Edits to a minibinder against a MarR family transcriptional regulator

The target, a MarR family regulator from Paracoccaceae: MTRDAARAAPSDLSNGSNLPALDRDGHSVLDLDGYIPFLISAVGNKWSRSSSNLYLKEFGIGVTEWRMLAMLAIEPRITAYRMCQVIGLDKAAASRGLKAMEARGLVRSWQEDPQNHRKLIELTDEGWALHDRIIVVARRREALMLADLSRDEVATLAALLRRMHKRIPDLLAIDSEDF

The starting binder, 68 residues long: SKEKFTEEEAKEYLSFLEEKAKKGEKVEITYGGKTYEFPAELVYGIAKLNIPYLSKDELFEFIVDKLQ

Modelled complex:
């Protein structure tokens, strides 16, 4: 999409590969075509939206529940806290999804230690069966999304995303008073 | 309510949803004092696969949570 009247801002003096800002009537504005947080959000949101209808219609669960099934397949016998920490789920949304999946017999939970109130969670046989149906669809959809990318490009993208992810704690430490 | 659908209630509701879905129509869901309109196709898919396991309140909560 062509940007009207916006031009590169003096911030082009930044260190090398920084995204330039554009100028609009004396205001510094983002060039959204190169603004990484926007690109990540747009791809992620559209991916979620495009899959949501399919998973709800065909499997009766949403993307949140699918992500939890996938996580439990990778690391069984974990707490809701651990699951949310690893895959970035909102705890309230995870709680609602786990309740629905447990009622449907897809997961089970138990308190392993009477002195430890946290419950461990794992897939049931039905949970595994559902996981195995969904992963076929999920992998086909990913292959289509990545179809124009080489193997090297995909590997680089994954590595770059992991490096960015490691910086998130630094971002969380930023306070408005630092500006 | 906190009760599950009876078999007869589930059959009637799923039939209603299916007919609306075939026509490409929306259905109303009232939960938490709010009324929502959602594509019947999606409500049908959720209800068809969850209705035996959830109370009525839990089903409508789940529908609203996933579709709003």
């Amino acid at each position: 999409m062509t940007r009207d009247a916006a031009r590169a801002a003096p911030s082009d003096l930044s260190n090398g590969s920084n995204l330039p800002a554009l100028d609009r009537d004396g205001h510094s504005v983002l060039d959204l075509d190169g603004y990484i947080p926007f690109l990540i959000s747009a791809v992620g949101n559209k991916w979620s939206r495009s899959s949501s209808n399919l998973y709800l219609k065909e499997f009766g669960i949403g993307v949140t529940e699918w992500r939890m099934l996938a996580m439990l397949a990778i690391e069984p016998r974990i707490t809701a806290y651990r699951m949310c920490q690893v895959i970035g789920l909102d705890k309230a949304a995870a709680s609602r999804g786990l309740k629905a999946m447990e009622a449907r017999g897809l997961v089970r939970s138990w308190q392993e230690d009477p002195q430890n109130h946290r419950k461990l969670i794992e897939l049931t046989d039905e949970g595994w069966a559902l996981h195995d149906r969904i992963i076929v669809v999920a992998r086909r959809r990913e292959a289509l999304m990545l179809a124009d990318l080489s193997r090297d490009e995909v590997a680089t993208l994954a590595a770059l995303l992991r490096r960015m992810h490691k910086r998130i704690p630094d971002l969380l430490a930023i306070d408005s008073e630092d500006f | 309510s906190k009760e599950k659908f009876t078999e007869e209630e589930a059959k009637e509701y799923l039939s209603f949803l299916e007919e609306k879905a075939k026509k490409g129509e929306k259905v109303e869901i009232t939960y938490g004092g709010k009324t929502y309109e959602f594509p019947a196709e999606l409500v049908y898919g959720i209800a068809k696969l969850n209705i035996p396991y959830l109370s009525k309140d839990e089903l409508f909560e789940f529908i609203v949570d996933k579709l709003q």

The site was largely helical. One part comprised target Asn53, Leu56, Lys57 and Phe59, the loop residue Gly60 and the acidic Glu65. The other set target Ala100 and Ala103 among the basic Arg96, Lys99 and Arg104. The binder faced this surface with its second and third helices and the loop between them. All structures and changes in binding described here were computed, not measured. Each variant was built on the best design so far, called the reference.

1. Against the target, the Glu41Lys, Gly45Leu, Leu49Glu variant was predicted to perform far worse than the reference. Binder Glu41 had formed a salt bridge with target Lys57, and binder Leu49 had rested against target Phe59 and Gly60. The variant could not be placed reliably. Charge repulsion at 41, crowding at 45 and an acid on a nonpolar patch at 49 were all plausible causes.

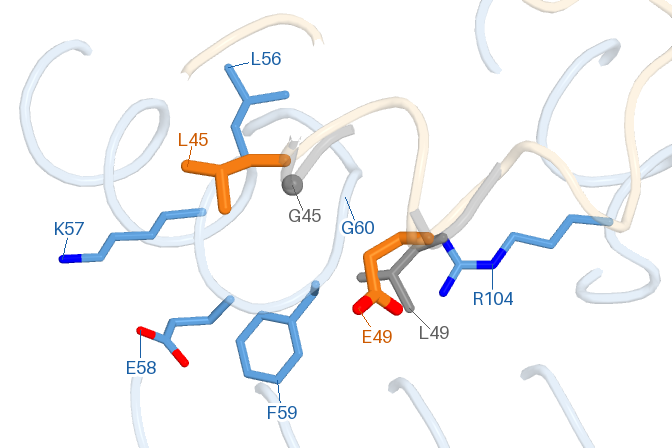
Leu49Glu and Gly45Leu near target Leu56, Phe59 and Gly60, with old side chains in gray, new ones in orange and target residues in blue. Dashes in these pictures mark polar contacts in a single prediction; a bond that most other predictions lack is treated as absent in the text.

2. Relative to the reference, Glu41Lys, Leu54Glu and Lys66Tyr greatly weakened the modelled association. Binder Glu41 and Lys66 had paired with target Lys57 and Glu65, respectively, whereas binder Leu54 had only grazed the surface. No dependable complex emerged, but neither replacement at 41 or 66 could have kept its salt bridge, which may explain the decline.

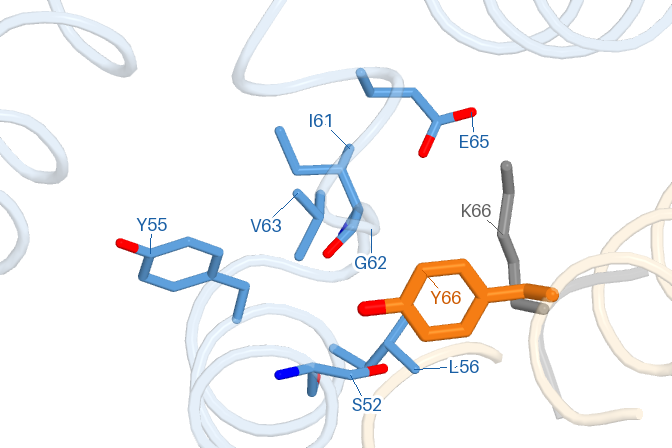
Lys66Tyr, overlaid on the earlier pose, near target Leu56 and Glu65.

3. Leu42Ile, Ile46Arg and Leu49Val tended to worsen predicted binding by a wide margin. These second-helix positions had covered target Asn53, Leu56, Phe59 and Gly60, and their new contacts were uncertain. Arginine may have suited the hydrophobic target Leu56 poorly, and valine may have been too short to reach target Phe59.

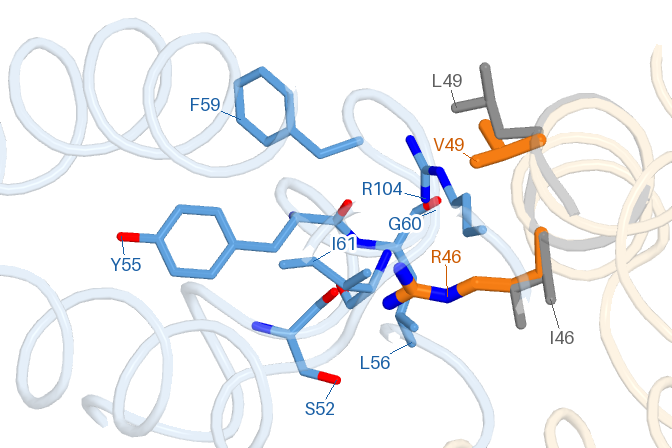
Leu49Val and Ile46Arg, overlaid on the earlier pose, near target Leu56, Phe59 and Gly60.

4. Computed affinity following Leu42Gln, Tyr53Asp, Leu54Pro and Asp65Ile turned out far lower. Binder Tyr53 had lain against target Ala103 and Arg104, and binder Asp65 had formed a salt bridge with target Arg96. The edits removed both the ring and that charge pair, while proline could have distorted the loop. Without a trustworthy structure, these remained possibilities.

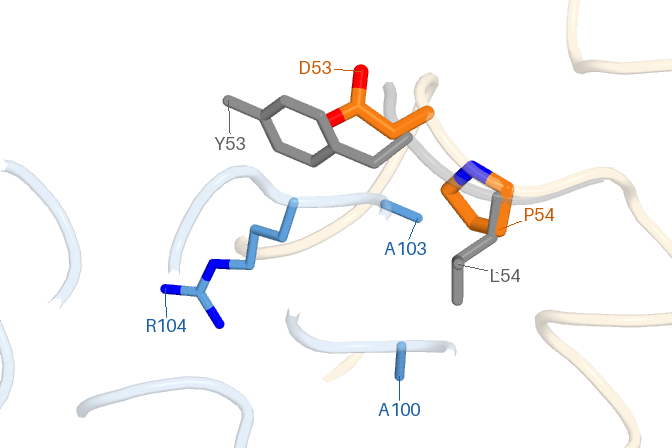
Tyr53Asp and Leu54Pro, overlaid on the earlier pose, near target Ala100, Ala103 and Arg104.

5. Against the target, the Leu67Met variant performed better than the reference in the prediction, and it was carried forward. Binder Leu67, on the third helix, had only brushed target Leu56, and methionine made no lasting contact. The neighbouring binder Lys66 gained packing against its salt-bridge partner, target Glu65. The flexible methionine may have let the helix end settle, although its own contacts did not explain the gain.

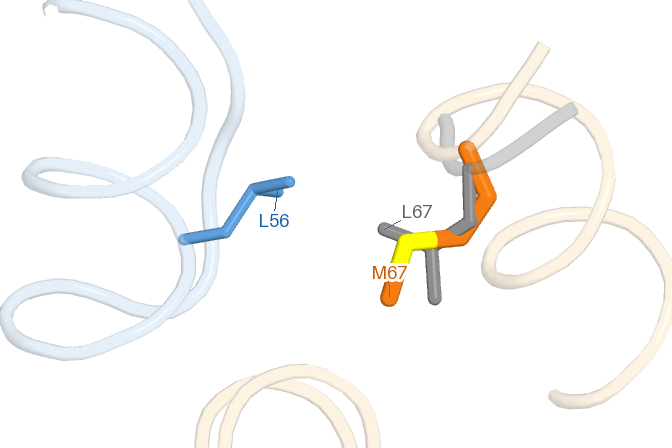
Leu67Met near target Leu56.

6. Relative to the new reference, Leu42Lys, Leu49Phe, Phe62Leu and Asp65Trp sharply weakened the predicted association. Binder Phe62 had sat against target Glu65 and Ala100, and leucine offered less surface for that role. Tryptophan at 65 could not reproduce the salt bridge to target Arg96. The variant's placement was unresolved, and no single edit could be blamed.

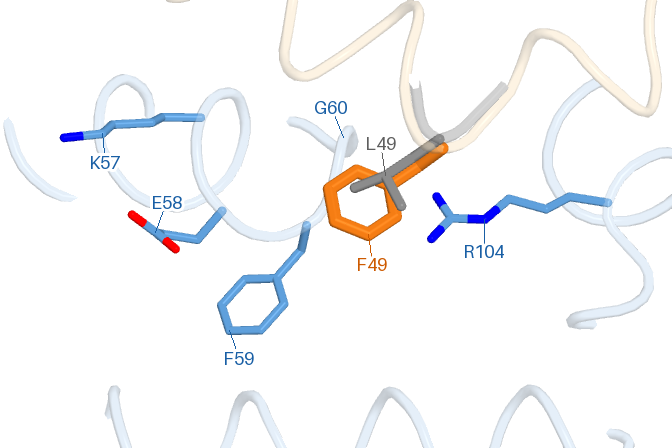
Leu49Phe near target Phe59, Gly60 and Arg104.

7. Asp65Asn on its own tended to worsen modelled binding. The binder's aspartate had both touched target Arg96 and paired with its positive charge. Asparagine is almost the same size but neutral, so loss of that attraction was the likely cost, though the new geometry was too uncertain to confirm it.

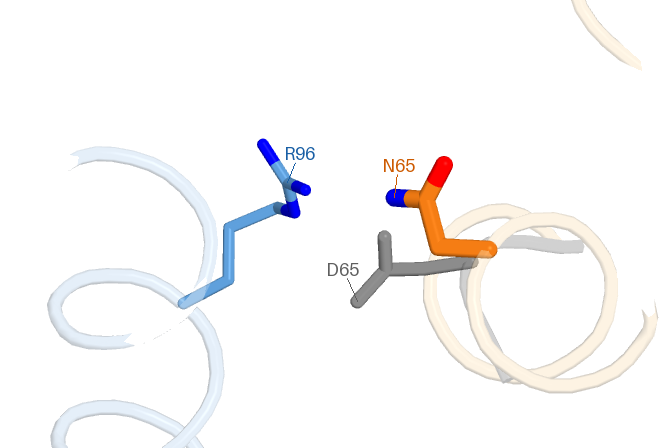
Asp65Asn near target Arg96.

8. Predicted affinity following Asn50Ala, Tyr53Gln and Phe62Met turned out much lower. Binder Asn50 had hydrogen-bonded to the backbone of target Gly60, which an alanine side chain cannot do. The other edits removed the rings lying on target Ala103 and Ala100. No convincing arrangement was found, and both polar and packing losses may have contributed.

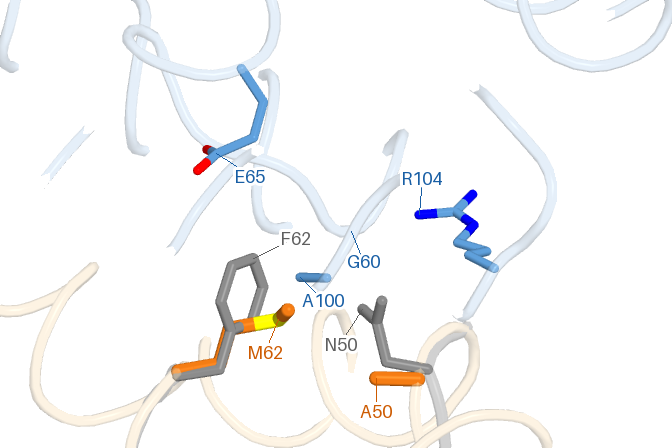
Phe62Met and Asn50Ala, overlaid on the earlier pose, near target Gly60, Glu65 and Ala100.

9. Against the target, the Gly45Phe, Phe62Arg, Lys66Phe variant was computed to perform far worse than the reference. Binder Lys66 had done two jobs, touching target Leu56 and forming a salt bridge with target Glu65, and phenylalanine could supply only nonpolar contact. Arginine at 62 might have offered that acid a new partner, but no reliable complex supported this. A ring in place of binder Gly45 also risked crowding.

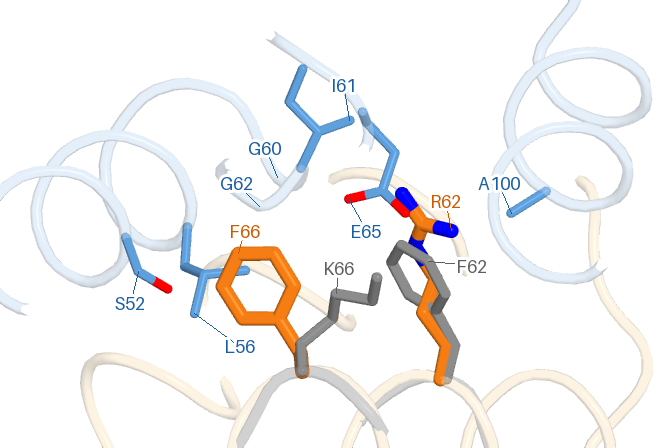
Lys66Phe and Phe62Arg, overlaid on the earlier pose, near target Leu56, Glu65 and Ala100.

10. Relative to the reference, Leu42Thr, Ile46Ser, Leu54Thr and Glu58Gln greatly weakened the computed association. Binder Leu42 and Ile46 had covered target Asn53 and Leu56, and binder Glu58 had paired with target Lys99. The new contacts could not be assigned. Smaller polar residues probably eroded the hydrophobic face, while glutamine gave up a salt bridge.

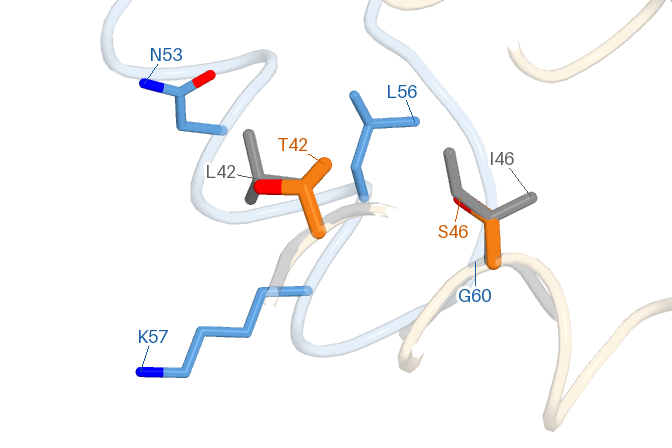
Leu42Thr and Ile46Ser, overlaid on the earlier pose, near target Asn53 and Leu56.

11. Asn50Asp, Tyr53Gly, Phe62Tyr and Asp65Ser tended to make predicted binding far worse. Unlike binder Asn50, aspartate has no side-chain hydrogen to donate to the backbone of target Gly60. Glycine removed the ring beside target Ala103 and Arg104, and serine removed the charge facing target Arg96. With the binding mode undefined, the effect of the added hydroxyl at 62 was unknown.

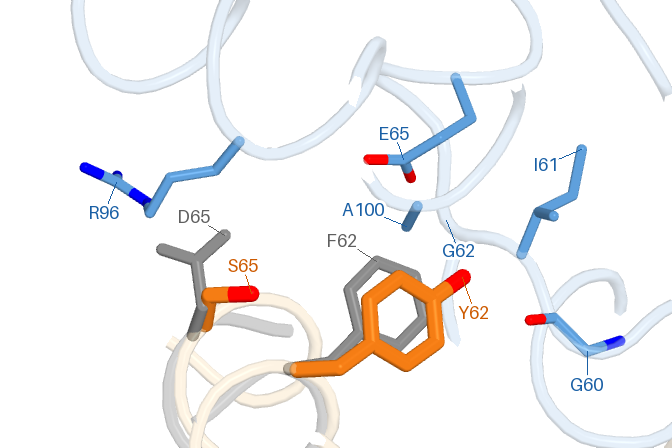
Phe62Tyr and Asp65Ser, overlaid on the earlier pose, near target Glu65, Arg96 and Ala100.

12. Modelled affinity following Leu42Phe, Gly45Ala, Tyr53Phe and Glu61His turned out far lower. Binder Gly45 and Glu61 had made only marginal contact, and position 53 kept its ring, so the old contacts explained little and no credible new ones emerged. Added bulk at 42 and 45 may have held the second helix away from target Asn53 and Leu56.

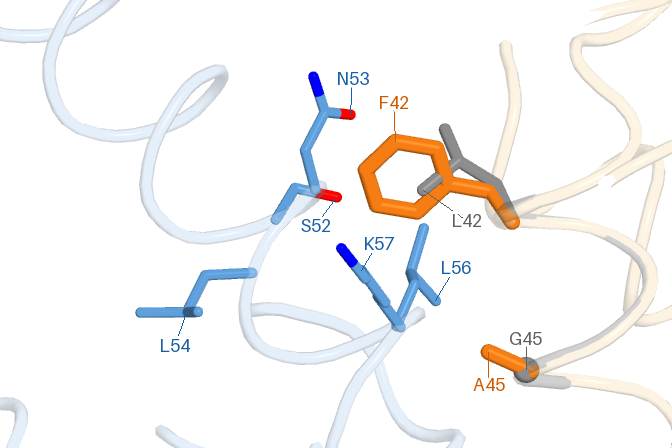
Leu42Phe and Gly45Ala, overlaid on the earlier pose, near target Asn53, Leu56 and Lys57.

13. Against the target, the Asn50Lys variant was predicted to perform far worse than the reference. This edit alone, replacing the hydrogen-bond partner of target Gly60, left the binder without a well-defined position. A bond to backbone demands close control of distance and direction, which the longer lysine probably could not provide. Its charge may also have been unwelcome near target Arg104.

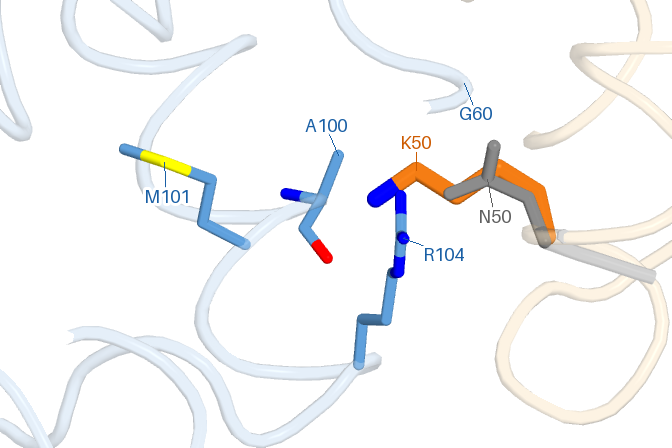
Asn50Lys, overlaid on the earlier pose, near target Gly60, Ala100 and Arg104.

14. Relative to the reference, Leu49Asn, Tyr53His and Phe62Leu weakened the modelled association. The original binder residues had all supplied packing, including against target Phe59, Ala103 and Ala100, respectively. Each replacement offered less nonpolar surface, a reasonable explanation that the uncertain model could not verify.

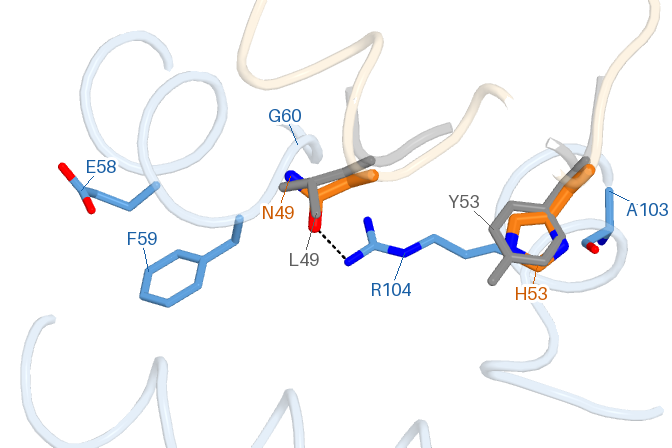
Leu49Asn and Tyr53His near target Phe59, Ala103 and Arg104.

15. Leu49Tyr, Asp65Asn and Lys66Gln tended to improve predicted binding, and all three entered the reference. Binder Tyr49 kept leucine's contacts with target Phe59 and Gly60, lay against target Glu58 and Arg104, and hydrogen-bonded to the backbone of that glutamate. Binder Gln66 stayed on target Leu56 and replaced the salt bridge to target Glu65 with a hydrogen bond. Binder Asn65 still touched target Arg96, without charge pairing. Since Asp65Asn alone had been unfavorable, the gain probably came from Tyr49, Gln66 or the combination.

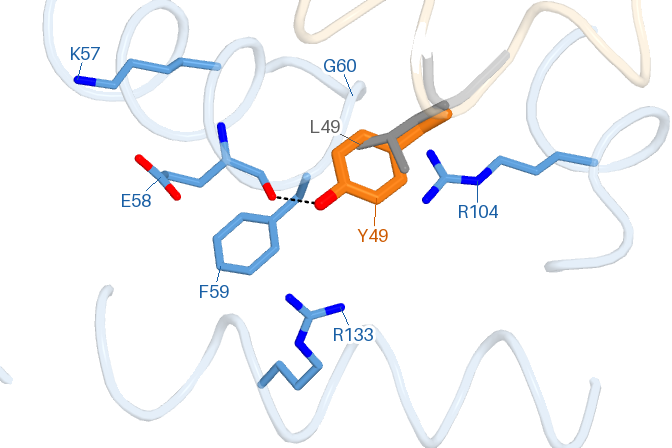
Leu49Tyr near target Glu58, Phe59, Gly60 and Arg104.

16. Computed affinity following Glu41Asp, Gly45Arg, Tyr49Ala and Glu61Ser turned out much lower. Alanine removed the ring and hydroxyl with which binder Tyr49 had engaged target Glu58 through Gly60. Aspartate shortened the reach toward target Lys57, and arginine added bulk and positive charge near that lysine. Any of these could have mattered, and the complex was not modelled with confidence.

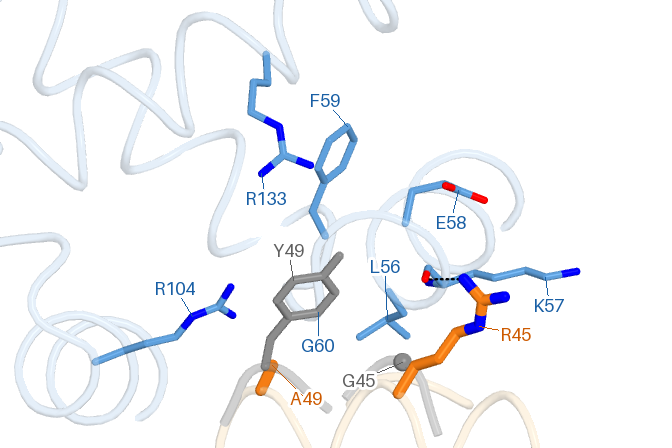
Tyr49Ala and Gly45Arg near target Lys57, Glu58, Phe59 and Arg104.

17. Against the target, the Ile29Val, Leu42Ile, Tyr44Phe, Ile46Val variant was predicted to perform better than the reference, and its edits were kept. Binder Ile42 retained contact with target Asn53 and also reached target Leu56, on which the smaller binder Val46 still rested. Binder positions 29 and 44 had no persistent target contact before or after. A closer fit around target Leu56 was a plausible cause, though effects within the binder's fold could not be excluded.

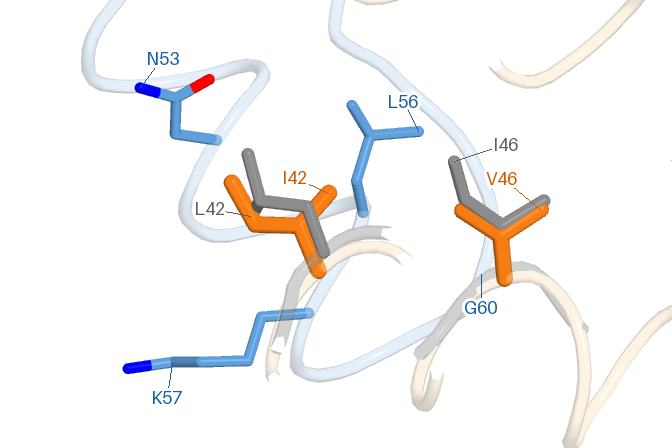
Leu42Ile and Ile46Val near target Asn53 and Leu56.

Variant 17 was the best design overall and was predicted to bind far better than the start. It carried Ile29Val, Leu42Ile, Tyr44Phe, Ile46Val, Leu49Tyr, Asp65Asn, Lys66Gln and Leu67Met.

Its sequence: SKEKFTEEEAKEYLSFLEEKAKKGEKVEVTYGGKTYEFPAEIVFGVAKYNIPYLSKDELFEFIVNQMQ

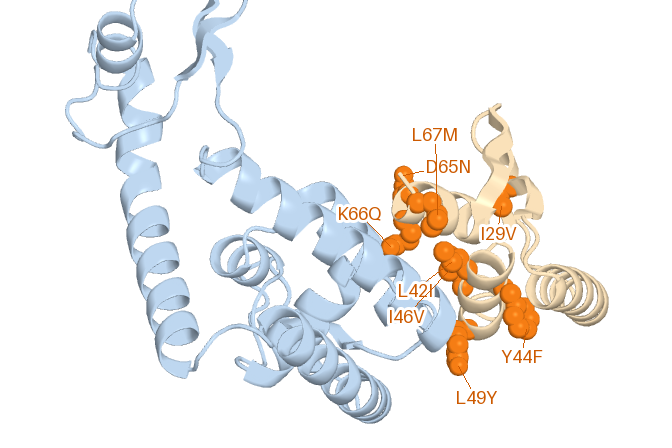
The whole final complex, with the target in pale blue, the binder in pale orange and side chains that differ from the start as orange spheres.

On the binder's second helix, the predictions favored branched aliphatic residues at 42 and 46 around target Leu56, tyrosine at 49 across target Glu58 to Gly60, and asparagine at 50 for the backbone of target Gly60. The best design also kept aromatic rings at 53 and 62 over target Ala103 and Ala100, and glutamates at 41 and 58 facing target Lys57 and Lys99. At binder position 66, lysine or glutamine could touch target Leu56 while giving target Glu65 a polar partner. Single edits supported Asn50 over lysine, Met67 over leucine and Asp65 over asparagine, although Asn65 was accommodated alongside Tyr49 and Gln66.

The predictions disfavored variants that enlarged binder Gly45, reversed the charge at 41, put polar or charged residues at 46, shrank 49, removed the rings at 53 or 62, or placed a ring at 66. Those edits always came with others, so they were grounds for caution rather than individually established penalties.